Nanobody variants against a sigma-70 region 4 domain

The site on this RNA polymerase sigma-70 region 4 domain-containing protein posed a mixed chemical problem: its helices set nonpolar side chains among glutamates and arginines, and covering the former risks stripping water from the latter. All structures and binding effects described here were predicted by computation, not measured.

Target: MSDSPLPLAATVRETLEAAPREKLPMTYQDVADALGLQPPRTIQRVAQALEILMREDAAQGRSFIAALVVSRRAPHMPARGFFELAVELERFPADSSLHAQAWRDEYQRAMTRRE

Starting nanobody: QVQLQESGGGLVQAGGSLRLSCAASGRPLSEYRAGWYRQAPGKEREFVATIFGRASIDYADSVKGRFTISRDNAKNTVYLQMNSLKPEDTAVYYCAAWSVLSFPDGTYPVGDVDYWGQGTQVTVSS

Structure prediction before any mutation:
């Protein structure tokens, strides 16, 4: 039995795994809305949950489910912290010029894994 | 639950230097983005510097080139080296920690910080 102290993260994972293809990628706000989160700090709470999921996925050698969540601002990629953590977890190269392609590849792996 | 304790504050003349330390306990500080904020009398608490991993470092414009943030993971401690101090740097300095993804837009609002230290006073005399 898992003693996870982080129930929001599990709910976010389930939401992203179940989301219809046409609703992906989701924004941070889309995730907050799907979970019915109430202000304040709804985006921060989603981001904190996604961090937990990234650490879980890295520890298990899995693609990042968090790759399916993006900023609503152009260029519609994950927020800066996603890339910083992916580098720290040794999943993305440190060279930031490679990050857009690394994310696109990760997105496809995460989509494939859901099938 | 990480607990943060600052030290190293004090009185220094303008042009001088101080090194602040923030020792963490409870959890490895390497799992968090760590940083420093400060609050001058009569002003709002403001961002000073942050560090995550080996290369993710940001500074407030007012301290760039004078302050350096660093971390020693073996000691579970983050440091703020403050050089070329000015009277305007007088403030209570607070250590802060938060999850890496907490600030998706790269700003560091006070209200989004997860853990605070109790603060250490820095006073820069003219």
């Amino acid at each position: 039995m898992s003693d996870s102290p982080l129930p929001l993260a599990a709910t976010v994972r389930e939401t992203l795994e179940a989301a219809p293809r046409e609703k992906l990628p989701m924004t941070y706000q889309d995730v907050a809305d799907a979970l019915g989160l109430q202000p304040p700090r709804t985006i921060q709470r989603v981001a904190q949950a996604l961090e937990i999921l990234m650490r879980e996925d890295a520890a298990q050698g899995r693609s990042f489910i968090a790759a399916l969540v993006v900023s609503r601002r152009a260029p519609h990629m994950p927020a800066r912290g996603f890339f910083e953590l992916a580098v720290e977890l040794e999943r993305f190269p440190a060279d930031s010029s490679l990050h857009a392609q690394a994310w696109r590849d990760e997105y496809q792996r995460a989509m494939t894994r859901r099938e | 639950q990480v607990q943060l304790q600052e030290s190293g504050g004090g009185l220094v003349q303008a042009g001088g230097s101080l090194r602040l330390s923030c020792a963490a306990s409870g959890r490895p500080l390497s799992e968090y983005r760590a940083g420093w904020y400060r609050q001058a009398p009569g002003k709002e608490r403001e961002f000073v510097a942050t560090i995550f991993g080996r290369a993710s470092i940001d500074y407030a414009d007012s301290v760039k080139g004078r302050f350096t943030i660093s971390r020693d993971n073996a000691k579970n401690t983050v440091y703020l080296q403050m050089n070329s101090l000015k009277p305007e740097d007088t403030a209570v300095y607070y250590c802060a920690a938060w999850s890496v993804l907490s600030f998706p837009d790269g700003t560091y609002p006070v209200g989004d910080v997860d853990y605070w230290g109790q603060g250490t006073q820095v006073t820069v005399s003219s």

Numbering is sequential along each chain. Initially, the binder's CDR3 placed L101 against target A47, L50, E51, G81, F82 and L85, while CDR2 laid F52 across target E84, L85 and E88. Each mutant was built on, and compared with, the best design so far, called the parent.

The sequence containing S102H+D105W was predicted to bind more loosely. In CDR3, S102 had rested against target Q44, while D105 had no steady partner. The mutant could not be placed reliably, so neither larger side chain could be singled out.

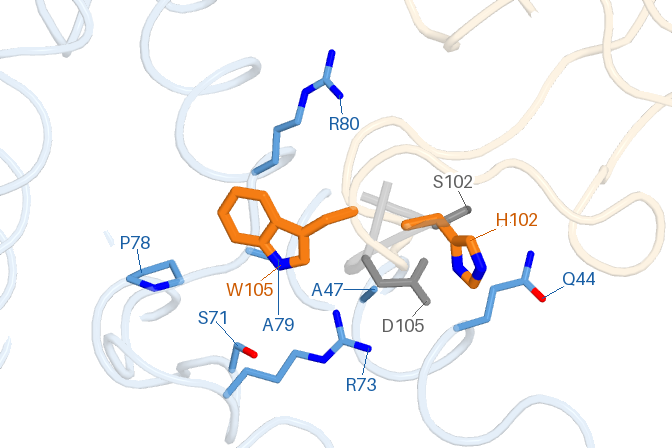
S102H+D105W overlaid on the parent's pose near target Q44, A47 and R73, with old side chains gray, new ones orange and target residues blue. Each close-up shows one of several predicted models, with close polar atoms joined by dashes; the text follows the consensus of the predictions, so the two can differ.

Relative to the parent, E31D+S56K sharply reduced predicted binding. E31 in CDR1 had made a backbone hydrogen bond with target R55, and S56 in CDR2 had hydrogen-bonded to target E84. Lysine might seem suited to that glutamate, but no dependable pose emerged to support the pairing.

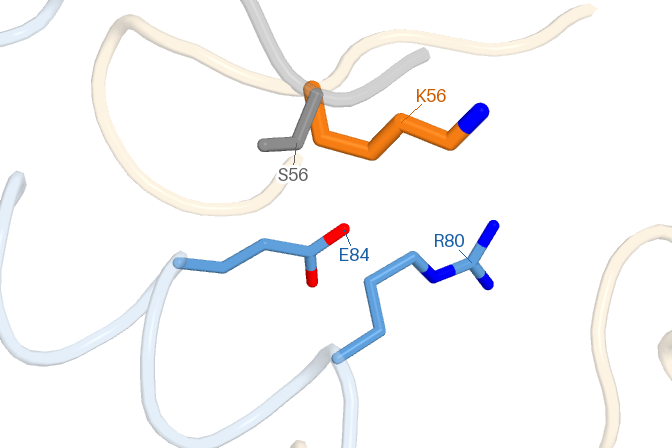
S56K beside target R80 and E84.

V100P+S102Y was a computed loss for binding. In CDR3, V100 had made a backbone hydrogen bond to target E51. Proline lacks an amide hydrogen and may have broken that bond, or tyrosine may have crowded target Q44; the pose was too uncertain to tell.

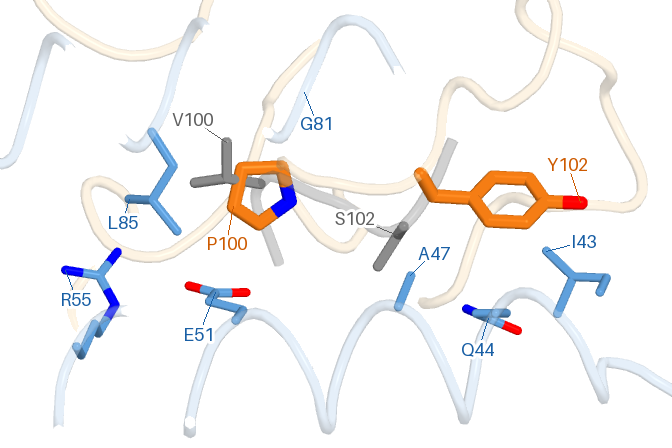
V100P+S102Y near target Q44, A47 and E51.

The V100R form gripped the target far less tightly in the model. Valine had packed against target E51, and arginine gave no trustworthy pose despite its complementary charge. A compact side chain may fit better here.

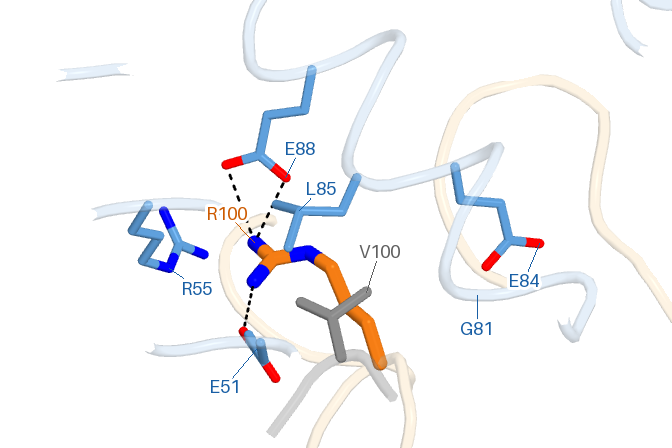
V100R among target E51, R55 and L85.

As a result of S102G+P104I, predicted affinity increased. In CDR3, P104 had only grazed target I43, A47 and A79, whereas isoleucine packed against target Y28, I43 and A79. G102 kept just a light touch on target Q44 and A47. Added nonpolar contact was a plausible cause, though the changes came together. Both entered the parent.

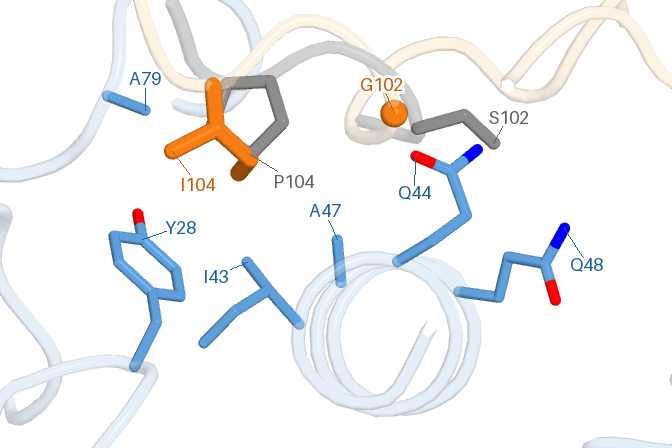
S102G+P104I with target Y28, I43, Q44 and A79.

The W98M variant probably bound better, according to the prediction, and became the parent. Neither side chain at this CDR3 position touched the target steadily. The starting design's salt bridge between binder D112 and target R41 reappeared, but direct contacts did not explain the gain.

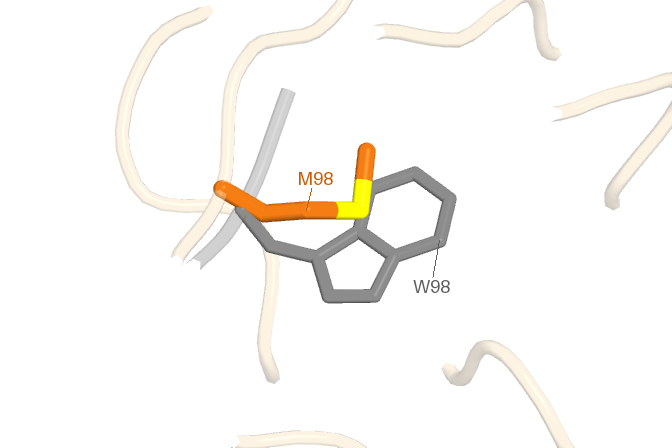
W98M, with no target residue close enough to draw.

The sequence containing E31D+G102L was expected to bind far more loosely. Binder D31 lost the backbone hydrogen bond to target R55. L102 packed against target Q44, and binder D105 gained a salt bridge to target R73, but binder S99 and I104 lost their packing on target Q48 and A79, respectively. Leucine may have displaced the loop, although E31D could also have contributed.

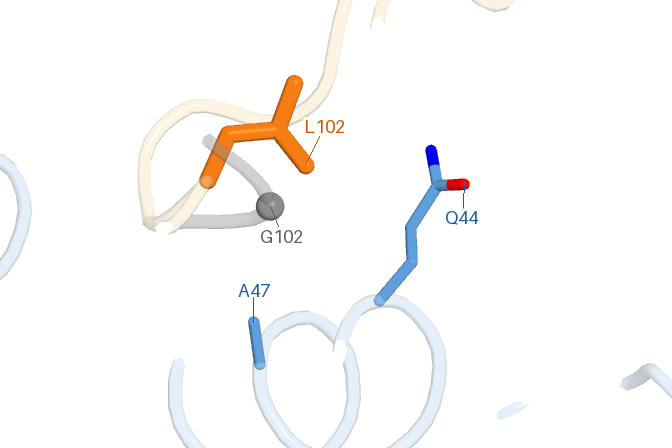
G102L beside target Q44 and A47.

The effect of F52G+L101T was to reduce computed binding greatly. F52 had covered target E84, L85 and E88, and L101 had occupied the neighbouring nonpolar patch, by now also reaching target M54. No reliable pose remained, plausibly because so much hydrophobic surface had been removed.

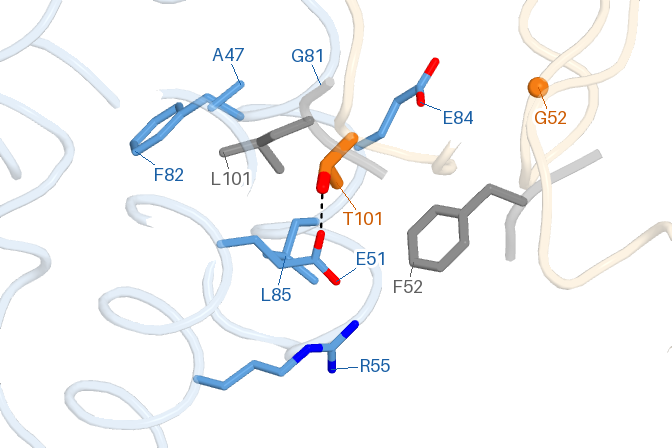
F52G+L101T near target E51, F82, E84 and L85.

F52H+G102H was a large loss for predicted binding. Histidine offered a smaller, more polar ring where F52 had met target L85, and added bulk where G102 had skimmed target Q44 and A47. Either could have hurt, and the complex was too uncertain to distinguish them.

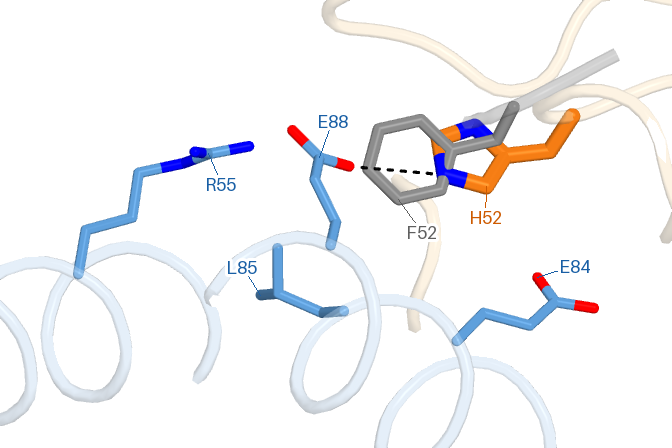
F52H with target E84, L85 and E88.

The A55S form was predicted to grip about as tightly as the parent and was not kept. Neither residue at this CDR2 position made steady target contact, so the added hydroxyl apparently had little to offer.

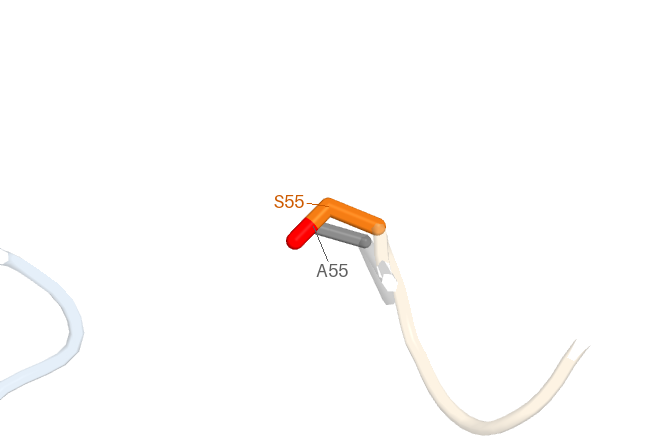
A55S, with no target residue near enough to show.

With G102A, computed affinity held. Alanine packed against target Q44, which glycine had only brushed, and binder S99 gained a hydrogen bond to target E51. There seemed to be room for a methyl group but no clear reward, and glycine stayed.

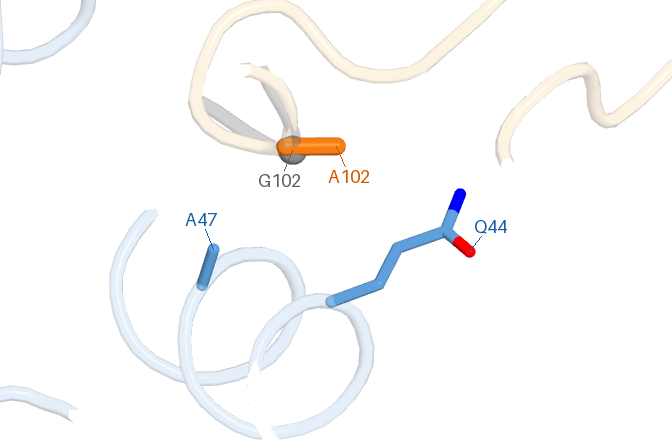
G102A next to target Q44 and A47.

The S56W variant probably bound worse, by the model's estimate. Serine had rested against target E84; tryptophan also reached target V87 and E88, hydrogen-bonding to the latter. The added contacts did not explain the loss, though shielding glutamates from water may have carried a cost.

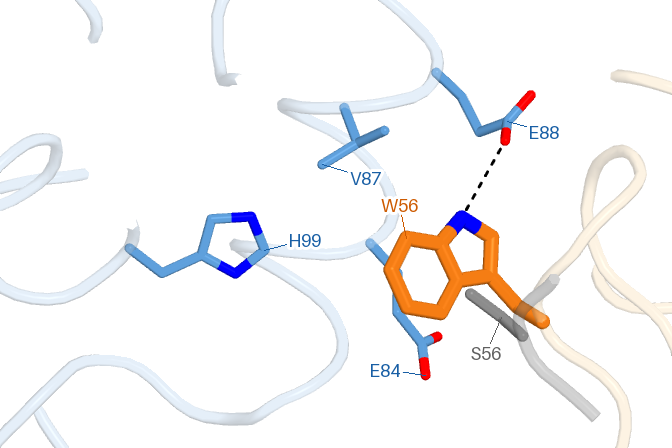
S56W near target E84, V87 and E88.

The sequence containing I104L bound with essentially unchanged tightness in the prediction. Leucine kept the packing against target I43 but lost target Y28 and A79, suggesting some latitude in how an aliphatic side chain met this patch. The parent retained isoleucine.

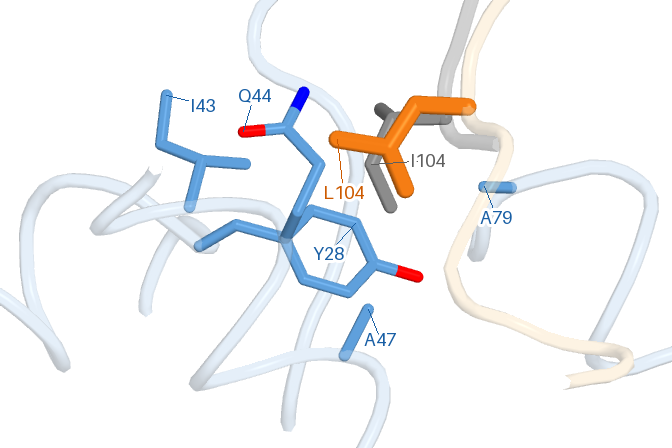
I104L with target Y28, I43 and A79.

Against the parent, F52R+G111D reduced modelled binding severely. Arginine replaced the ring lying on target E84, L85 and E88, while aspartate replaced a CDR3 glycine at the fringe of target R41. Both new charges looked complementary, yet no credible pose resulted, perhaps because the aromatic packing was gone.

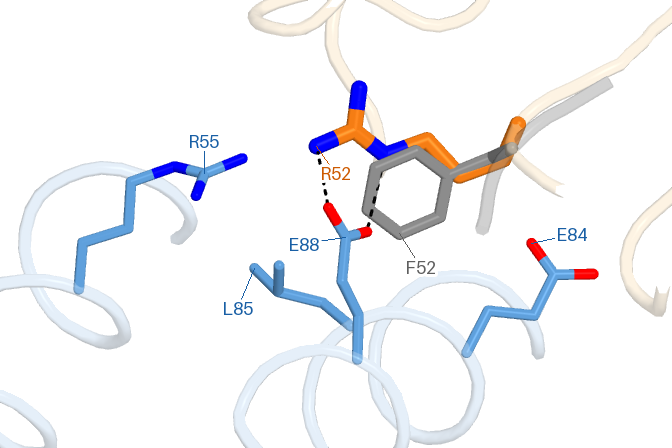
F52R among target R55, E84, L85 and E88.

R33K+G111D was predicted to be binding-neutral and was not carried forward. In CDR1, lysine preserved the salt bridge to target E84 without arginine's close approach to the like-charged target R80. D111, like glycine, scarcely reached target R41. Its tolerance here pointed to F52R as the likelier cause of the preceding loss.

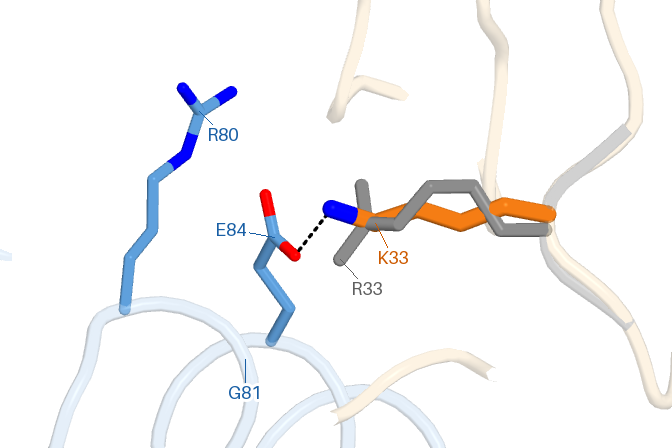
R33K beside target R80 and E84.

The G53R+D112L form was computed to grip far less tightly. G53 in CDR2 had just grazed target E88, while D112 in CDR3 had a salt bridge to target R41, plus packing and a backbone hydrogen bond with target Q44. Without a reliable pose, crowding by arginine and loss of the aspartate's contacts both remained possible.

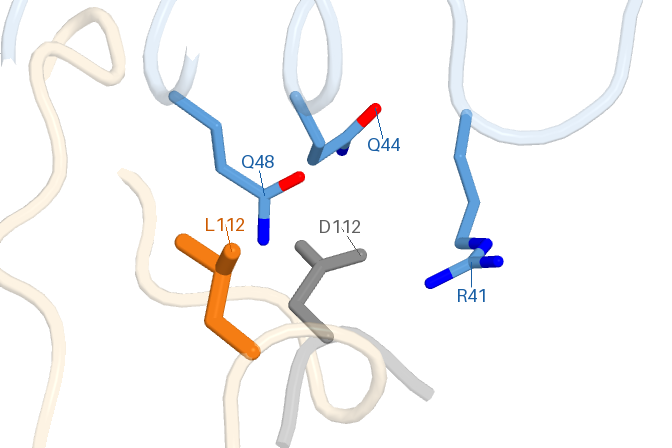
D112L near target R41, Q44 and Q48.

As a result of F103N+D114N, predicted affinity rose, and both CDR3 changes joined the parent. Binder position 103 had no steady target contact before or after. D114, initially salt-bridged to target R41, by now only brushed target Q48, as did asparagine. Binder D112 even lost its bridge to target R41, so the contacts left this gain unexplained.

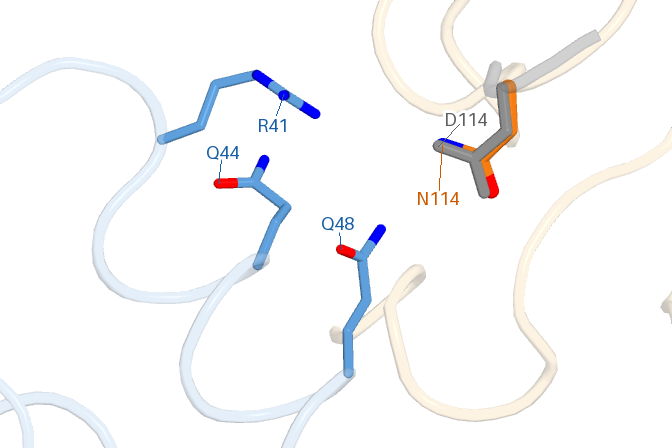
D114N with target R41, Q44 and Q48.

The S99N+L101H variant probably bound about equally, as modelled, and was not adopted. In CDR3, N99 kept serine's packing on target Q48, added target E51 and hydrogen-bonded to the backbone of target Q44. H101 gave up packing on target L50, M54, F82 and L85 but added hydrogen bonds to target E51 and the target F82 backbone. Binder Y108 also gained one to target R80. Polar bonds may have offset the lost hydrophobic contact.

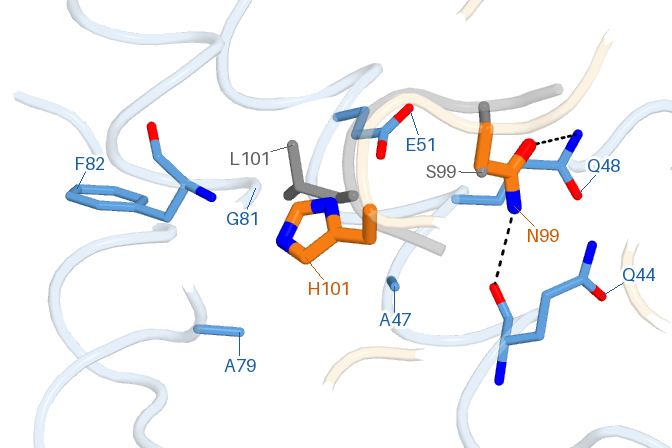
S99N+L101H among target Q44, Q48, E51 and F82.

The best design overall carried W98M+S102G+F103N+P104I+D114N and was predicted to bind far better than the start, with a confidently modelled interface.

Final nanobody: QVQLQESGGGLVQAGGSLRLSCAASGRPLSEYRAGWYRQAPGKEREFVATIFGRASIDYADSVKGRFTISRDNAKNTVYLQMNSLKPEDTAVYYCAAMSVLGNIDGTYPVGDVNYWGQGTQVTVSS

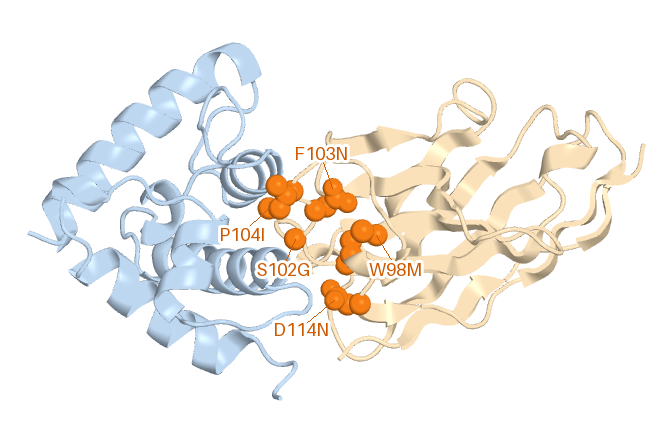
The final complex, with the target pale blue, the binder pale orange and side chains differing from the start as orange spheres.

The predictions favored a binder with nonpolar side chains at three sites: F52 over target E84, L85 and E88; L101 against the patch around target L50, M54 and F82; and isoleucine or leucine at 104 against target I43. Histidine was tolerated at binder position 101 alongside N99. Around these, binder V100 and L101 made backbone hydrogen bonds to target E51, and binder E31 to target R55. Arginine or lysine at binder position 33 and the small S56 met target E84, while binder D58 paired with target R80.

Within CDR3, the predictions also favored M98, glycine or alanine at 102, and N103 together with N114; a salt bridge to target R41 appeared dispensable. They argued against arginine at binder position 100 and tryptophan at 56. Replacing F52 or putting a bulky residue at 102 also looked worth avoiding, although that evidence came entirely from paired changes.